# Minibinder mutations against ribosomal protein bS6

The target is small ribosomal subunit protein bS6 from Actinomycetota.

Target sequence: MRNYELVVIFDPTLEEEALEKELSKITSLIEKEKCIVSNVDKWGIRRLAYPIKKQESGYYVVIYFEGNKDIISELDRINKINDKILRHLIVKSDES

Starting binder: MKLSTDELFEVFAELAEEALNGADIEEVAERMKEIAEENGDPTARAMAAMFIAAIKDKYEELEEQ

Predicted starting complex, target first:
């Protein structure tokens, strides 16, 4: 398994309960596939570089995890079709 | 010397604005990578990657008209 970082920008109008539900879906999927969530870093509401779906800001979260190519493909697919996610990006971490 | 998450976000947001206003995309992306490397933490790297992806996506959209 390798270290990855999933950056997800959520709809900023989500209430806290809805945000936690969406975040839990992602972390549960990672753990269901026997991968490991290392850290969840909430950056909070921040402006976007440009508007997405008529939003000028978003709720930024970074999920640090250990995974494989299968979970990466699944995360990419699920997050792409989620209307509550404005943008996402999965990157491979380098070890320092 | 190490920038906080708030400081990093503002630095990268300013650079992204420069790219969207006509600055060389590849030069801006390289500068973001340099800042992340100097900061040396996972947060800086993830943030740089997100901003780099955002400006490159917008650049490709502009090329397609």
């Amino acid at each position: 398994m390798r270290n990855y970082e999933l950056v997800v920008i959520f709809d900023p109008t989500l209430e806290e309960e809805a945000l936690e539900k969406e975040l839990s879906k992602i972390t549960s999927l990672i753990e269901k596939e026997k991968c490991i969530v290392s850290n969840v870093d909430k950056w909070g509401i921040r402006r976007l570089a440009y508007p997405i779906k008529k939003q000028e800001s978003g709720y930024y979260v970074v999920i640090y995890f250990e995974g494989n190519k299968d979970i990466i493909s699944e995360l990419d697919r699920i997050n792409k079709i989620n209307d509550k996610i404005l943008r996402h990006l999965i990157v491979k971490s380098d070890e320092s | 010397m190490k920038l906080s998450t708030d400081e990093l976000f503002e630095v990268f947001a300013e650079l992204a604005e420069e790219a969207l206003n006509g600055a060389d995309i590849e030069e801006v992306a390289e500068r973001m990578k340099e800042i992340a490397e100097e900061n040396g933490d996972p947060t800086a790297r993830a943030m740089a990657a997100m901003f780099i992806a955002a400006i490159k996506d917008k650049y490709e959209e502009l090329e397609e008209q």

All structures and outcomes here are computed predictions rather than measurements.

## Contacts near target Arg46 and Tyr50

Problem 1. Is predicted binding lower or higher after E10D/A16V/A54P?

Solution. Much lower. The model cannot place this variant confidently. Binder Glu10 and Ala16 only graze the target, whereas Ala54, in helix 3, packs against target Tyr50 and hydrogen-bonds to it through the backbone. Proline may distort that helix, though the three mutations cannot be separated.

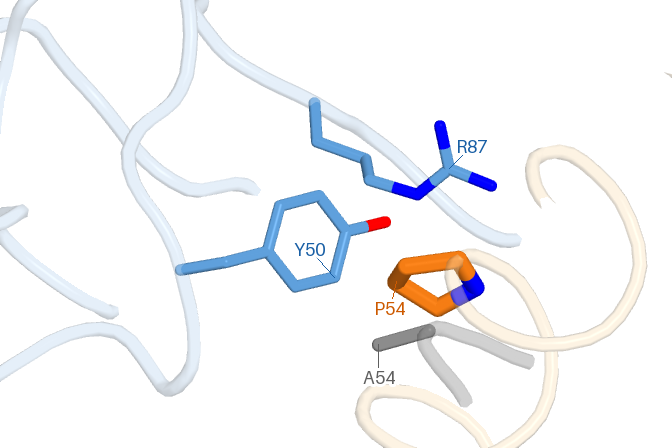
A54P beside target Tyr50 and Arg87, with the old side chain gray, the new one orange and target residues blue. Here and below, any dashes link polar atoms that lie close in one sampled model; the text goes by what most predictions agree on, which may be fewer bonds.

Problem 2. Pick the word for the D6S variant's predicted binding: stronger or weaker?

Solution. Far weaker, with no reliable placement on the target. Binder Asp6, in helix 1, forms a salt bridge with target Arg46. Serine is shorter and uncharged, so this lone mutation suggests that the charge pair helps anchor the binder.

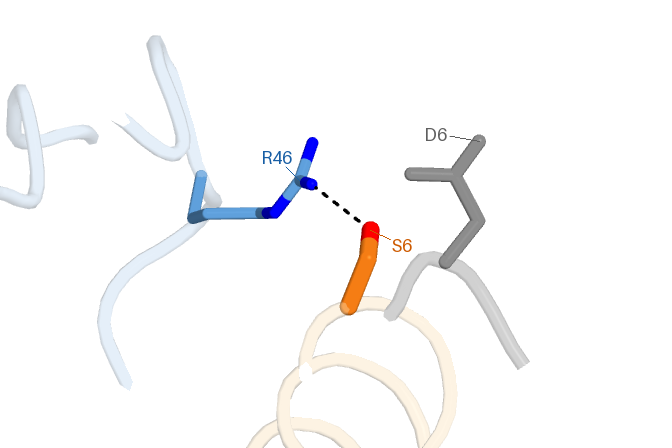
D6S beside target Arg46.

## The face of the target's strands

Problem 3. Does A46F/D57Q give the target a stronger predicted partner than the best design so far, still the starting binder?

Solution. No, a weaker one. In helix 3, Phe46 keeps alanine's contacts with target Trp43 and Val62 and adds Glu5, Val7 and Val91. Gln57 reduces a salt bridge with target Arg87 to a hydrogen bond, and the backbone hydrogen bonds of binder Ala53 and Ala54 disappear. Either the bulky ring or the lost charge could be responsible.

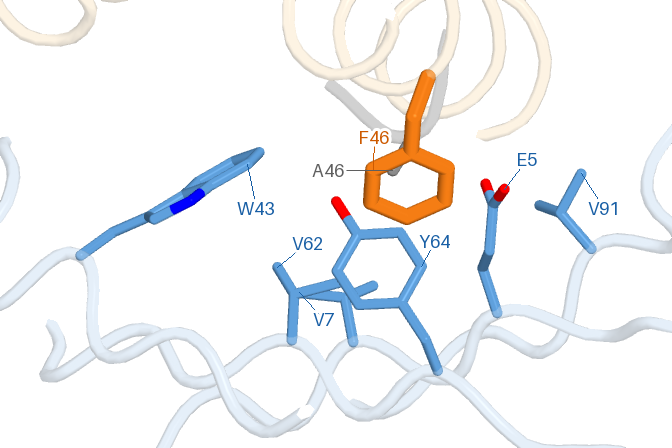
A46F among target Glu5, Val7, Trp43, Val62, Tyr64 and Val91.

Problem 4. Does M50W weaken predicted binding?

Solution. Yes, it does. Binder Met50 rests on target Val7 and Tyr60, and tryptophan also reaches Ile9, Arg87 and Leu89. However, binder Ala46 stops packing on target Trp43, and Ala54 on Tyr50. The rigid ring probably displaces helix 3 where flexible methionine fits.

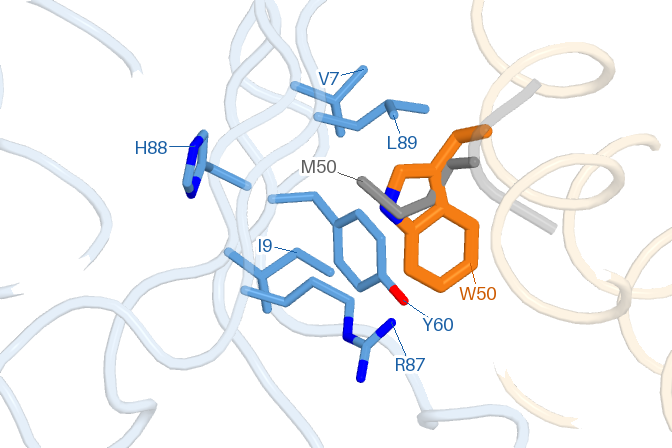
M50W among target Val7, Ile9, Tyr60, Arg87, His88 and Leu89.

Problem 5. Does modelled binding get worse or better with F9M/A16V?

Solution. Worse, most likely. Binder Phe9, in helix 1, lies against target Arg46, Arg47 and Tyr60, but methionine retains only Arg46. Val16's closer packing on target Ala49 apparently fails to compensate, although neither mutation is tested alone.

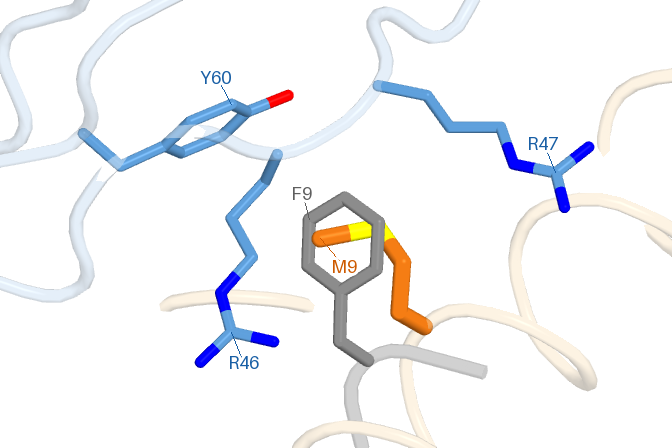
F9M beside target Arg46, Arg47 and Tyr60.

Problem 6. Would F9L/P42T likely compromise the binder's predicted hold?

Solution. Yes, severely. Leu9 keeps target Arg46 and Tyr60 but loses Arg47, while Thr42 only brushes target Tyr64, on which proline packs. Binder Ala54 also loses its hydrogen bond to target Tyr50. Both Phe9 replacements hint that a flat ring suits this arginine-rich patch, but each has a companion mutation.

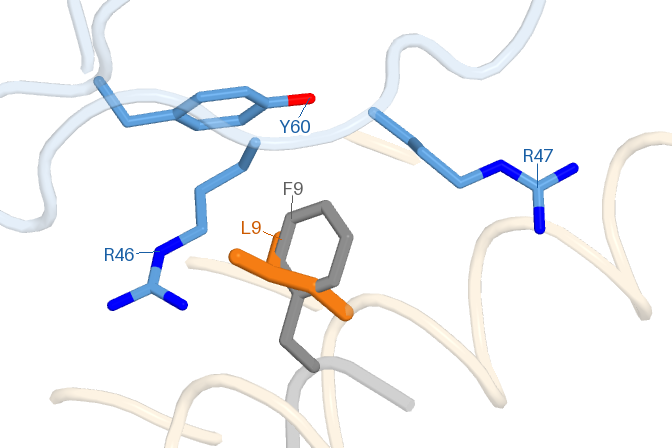
F9L beside target Arg46, Arg47 and Tyr60.

Problem 7. Is computed binding lower or higher after M47R/A54M?

Solution. Much lower, and no dependable complex emerges. Binder Met47 lies on target Trp43, so arginine brings charge to a hydrophobic contact. Met54 meanwhile adds length beside target Tyr50. Without a trustworthy structure, the cause remains open.

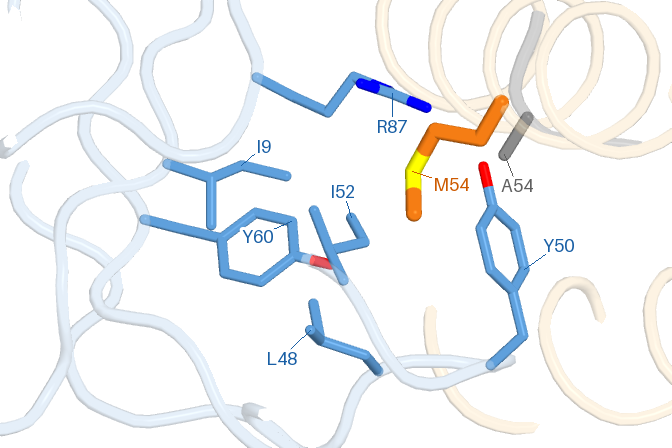
A54M among target Ile9, Leu48, Tyr50, Ile52, Tyr60 and Arg87.

Problem 8. Is the A46I/A53F variant's predicted binding stronger or weaker?

Solution. Stronger, so both mutations carry forward in the new best design so far. Ile46 trades alanine's contact with target Trp43 for Glu5 and Tyr64 while keeping Val62. Phe53 packs on target Arg87 and Leu89, giving up alanine's backbone hydrogen bond to Arg87. Fuller hydrophobic coverage of the strands plausibly explains the gain, which belongs to the pair.

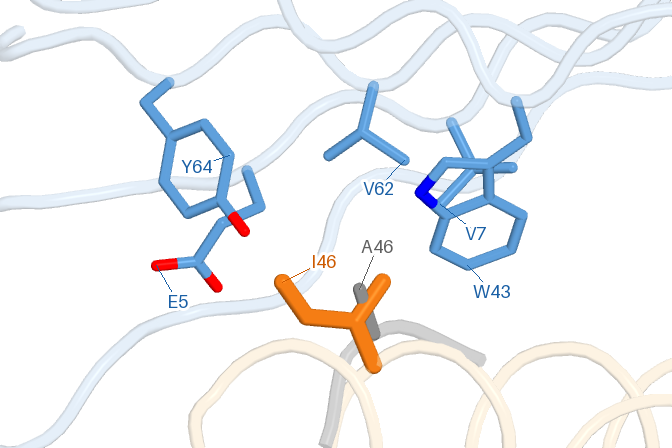
A46I among target Glu5, Val7, Trp43, Val62 and Tyr64.

Problem 9. Does E14Q/T43W/I46N give the target a stronger predicted partner than the best design so far?

Solution. No, a far weaker one, whose position is uncertain. Asn46 puts a polar group where isoleucine covers target Val62 and Tyr64. Replacing binder Thr43 with tryptophan may crowd the target's own Trp43. Binder Glu14 scarcely meets target Arg47, making it a less obvious suspect.

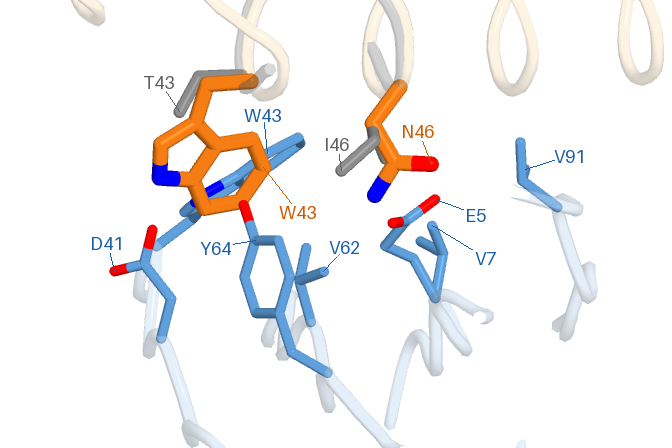
I46N and T43W, laid onto the earlier design's pose, near target Glu5, Asp41, Trp43, Val62 and Tyr64.

## Around the central patch

Problem 10. Does A54L weaken predicted binding?

Solution. No, binding looks unaffected, and the mutation is not kept. Leu54 preserves the backbone hydrogen bond to target Tyr50 and adds packing on Tyr50 and Arg87. Losses elsewhere may cancel this: binder Phe9 and Glu10 leave target Arg47, and Phe53 leaves Arg87.

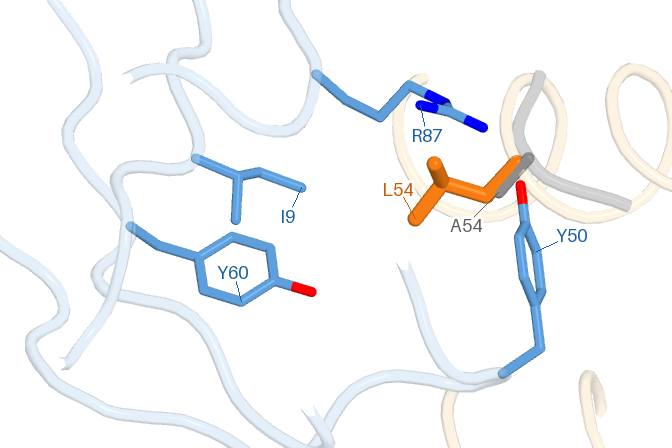
A54L among target Ile9, Tyr50, Tyr60 and Arg87.

Problem 11. Does modelled binding get worse or better with T5L?

Solution. Most likely neither, so threonine stays. Binder Thr5, early in helix 1, now only skims target Arg46, whereas leucine packs on both Arg46 and Trp43. The contacts do not explain why this brings no gain.

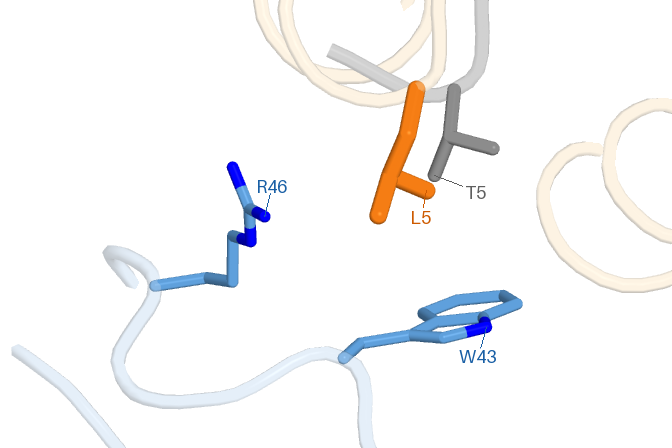
T5L beside target Trp43 and Arg46.

Problem 12. Would R45L/A49V likely compromise the binder's predicted hold?

Solution. Yes, greatly. Binder Arg45, in helix 3, forms a salt bridge with target Glu5, while leucine makes no lasting contact. Val49 packs more closely than alanine on target Val91, but that seems a poor exchange for the charge pair.

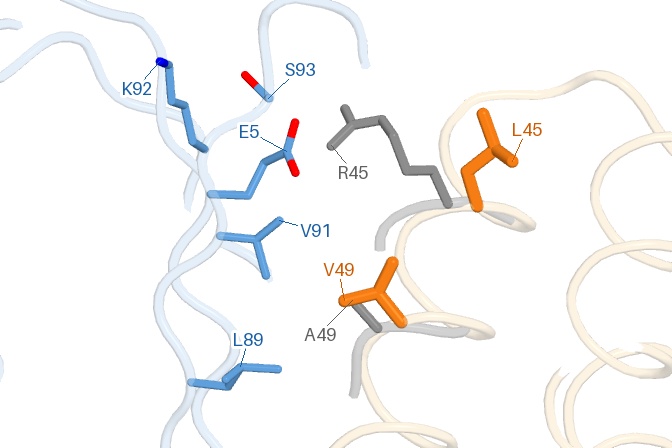
R45L and A49V near target Glu5, Leu89, Val91, Lys92 and Ser93.

## The loop around target Ala49 and Tyr50

Problem 13. Is predicted binding lower or higher after A16Y/L20I?

Solution. Much lower. In helix 1, Tyr16 gains packing on target Ala49, but Ile20 loses leucine's contacts with Ala49 and Tyr50. Target Tyr50 also loses its hydrogen bond to binder Ala54 and its packing with Lys58. The added ring or isoleucine's different branching may unseat this end of the interface.

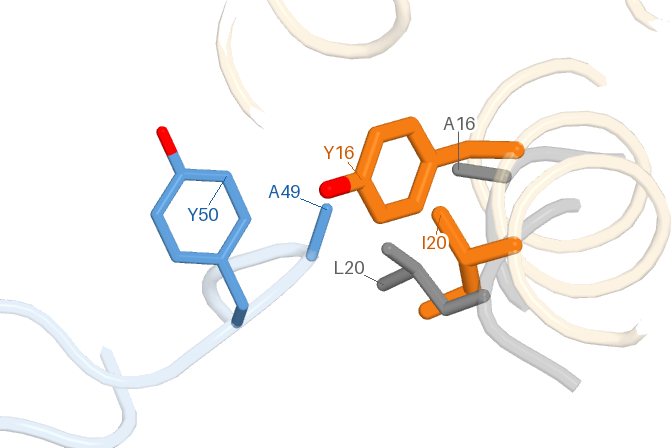
A16Y and L20I beside target Ala49 and Tyr50.

Problem 14. Is the L20F/R45G variant's computed binding stronger or weaker?

Solution. Far weaker. Phe20 keeps leucine's contacts with target Ala49 and Tyr50, though binder Ala54 loses its hydrogen bond to Tyr50. Gly45 abandons the salt bridge with target Glu5 and may loosen helix 3. Both variants lacking Arg45 fare poorly, implicating that bridge without isolating it.

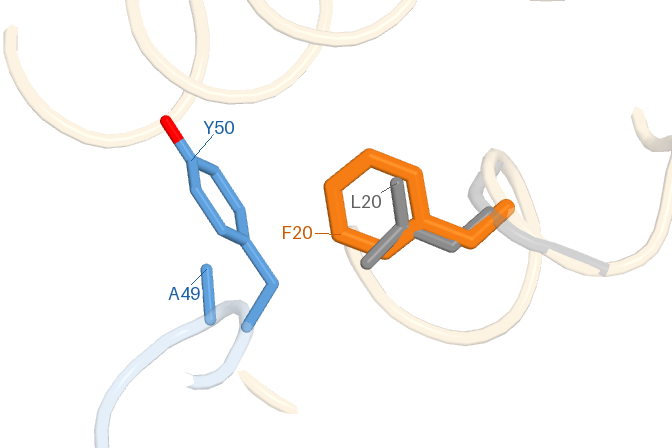
L20F beside target Ala49 and Tyr50.

Problem 15. Does A13R give the target a stronger predicted partner than the best design so far?

Solution. Yes, a stronger one, and Arg13 carries forward. Binder Ala13 hardly reaches target Arg47, whereas arginine lies along Arg47, Leu48 and Ala49. This packing apparently outweighs both the proximity of two positive charges and the loss of Arg47's contacts with binder Phe9 and Glu10.

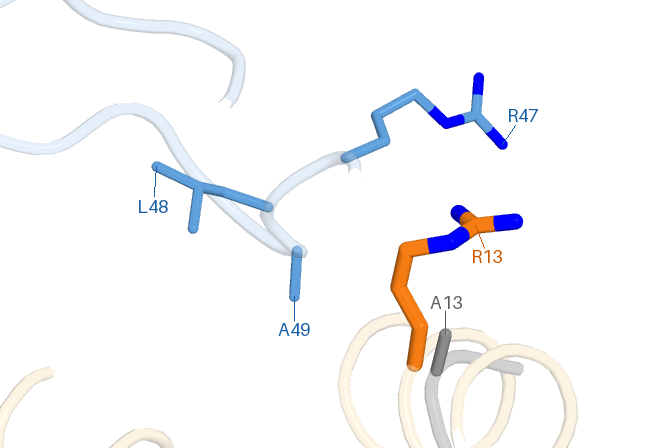
A13R beside target Arg47, Leu48 and Ala49.

Problem 16. Does M1N/A54L/K58R weaken predicted binding?

Solution. No, it strengthens it, and all three mutations are kept. Leu54 retains alanine's contacts with target Tyr50 and adds Ile9 and Arg87. Arg58 packs on Tyr50 as lysine does, and neither residue at position 1 engages the target steadily. Binder Glu61 gains a salt bridge with Arg87 as Phe53 withdraws from it. Since A54L alone is neutral before Arg13 arrives, it cannot take sole credit.

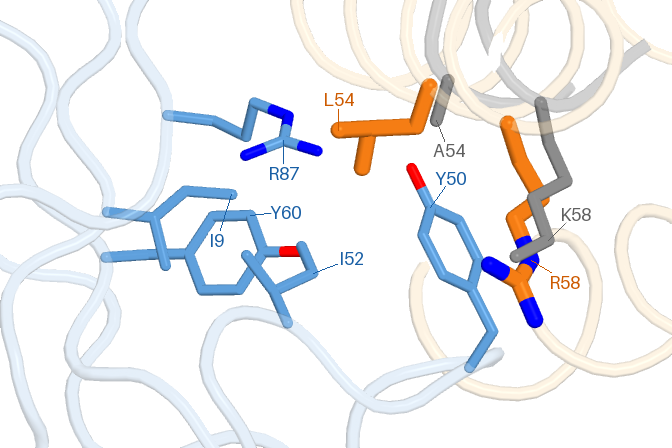
A54L and K58R among target Ile9, Tyr50, Ile52, Tyr60 and Arg87.

## What the target wants from a binder

The best design overall carries M1N/A13R/A46I/A53F/A54L/K58R. It is predicted to bind far better than the starting binder, with a confidently modelled interface.

Final binder: NKLSTDELFEVFRELAEEALNGADIEEVAERMKEIAEENGDPTARIMAAMFIFLIKDRYEELEEQ

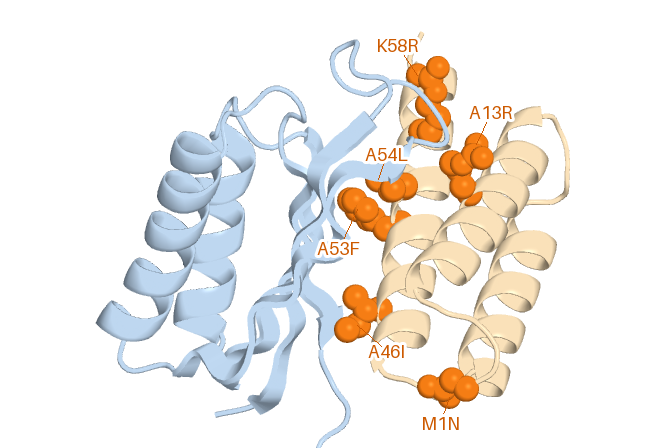
The final complex, with the target pale blue, the binder pale orange and side chains that differ from the start as orange spheres.

The predictions favor a hydrophobic face on helix 3. Binder Ile46 and Met47 cover target Trp43, with Ile46 also reaching Val62 and Tyr64, while Met50 and Phe53 cover the Val7, Ile9 and Leu89 patch. At target Tyr50, they favor keeping the backbone hydrogen bond from position 54 and the packing from positions 20 and 58. In helix 1, they favor an aromatic ring at 9 and arginine's long side chain at 13.

Complementary charges surround this core: binder Asp6 pairs with target Arg46, Arg45 with Glu5, and Asp57 and Glu61 with Arg87.

The clearest changes to avoid are serine at 6 and tryptophan at 50. Combined mutations also caution against removing the charge at 45 or 57, placing polar residues at 46 or 47, and putting proline at 54. Extra contacts alone do not ensure better predicted binding, especially when a larger side chain costs its neighbors theirs.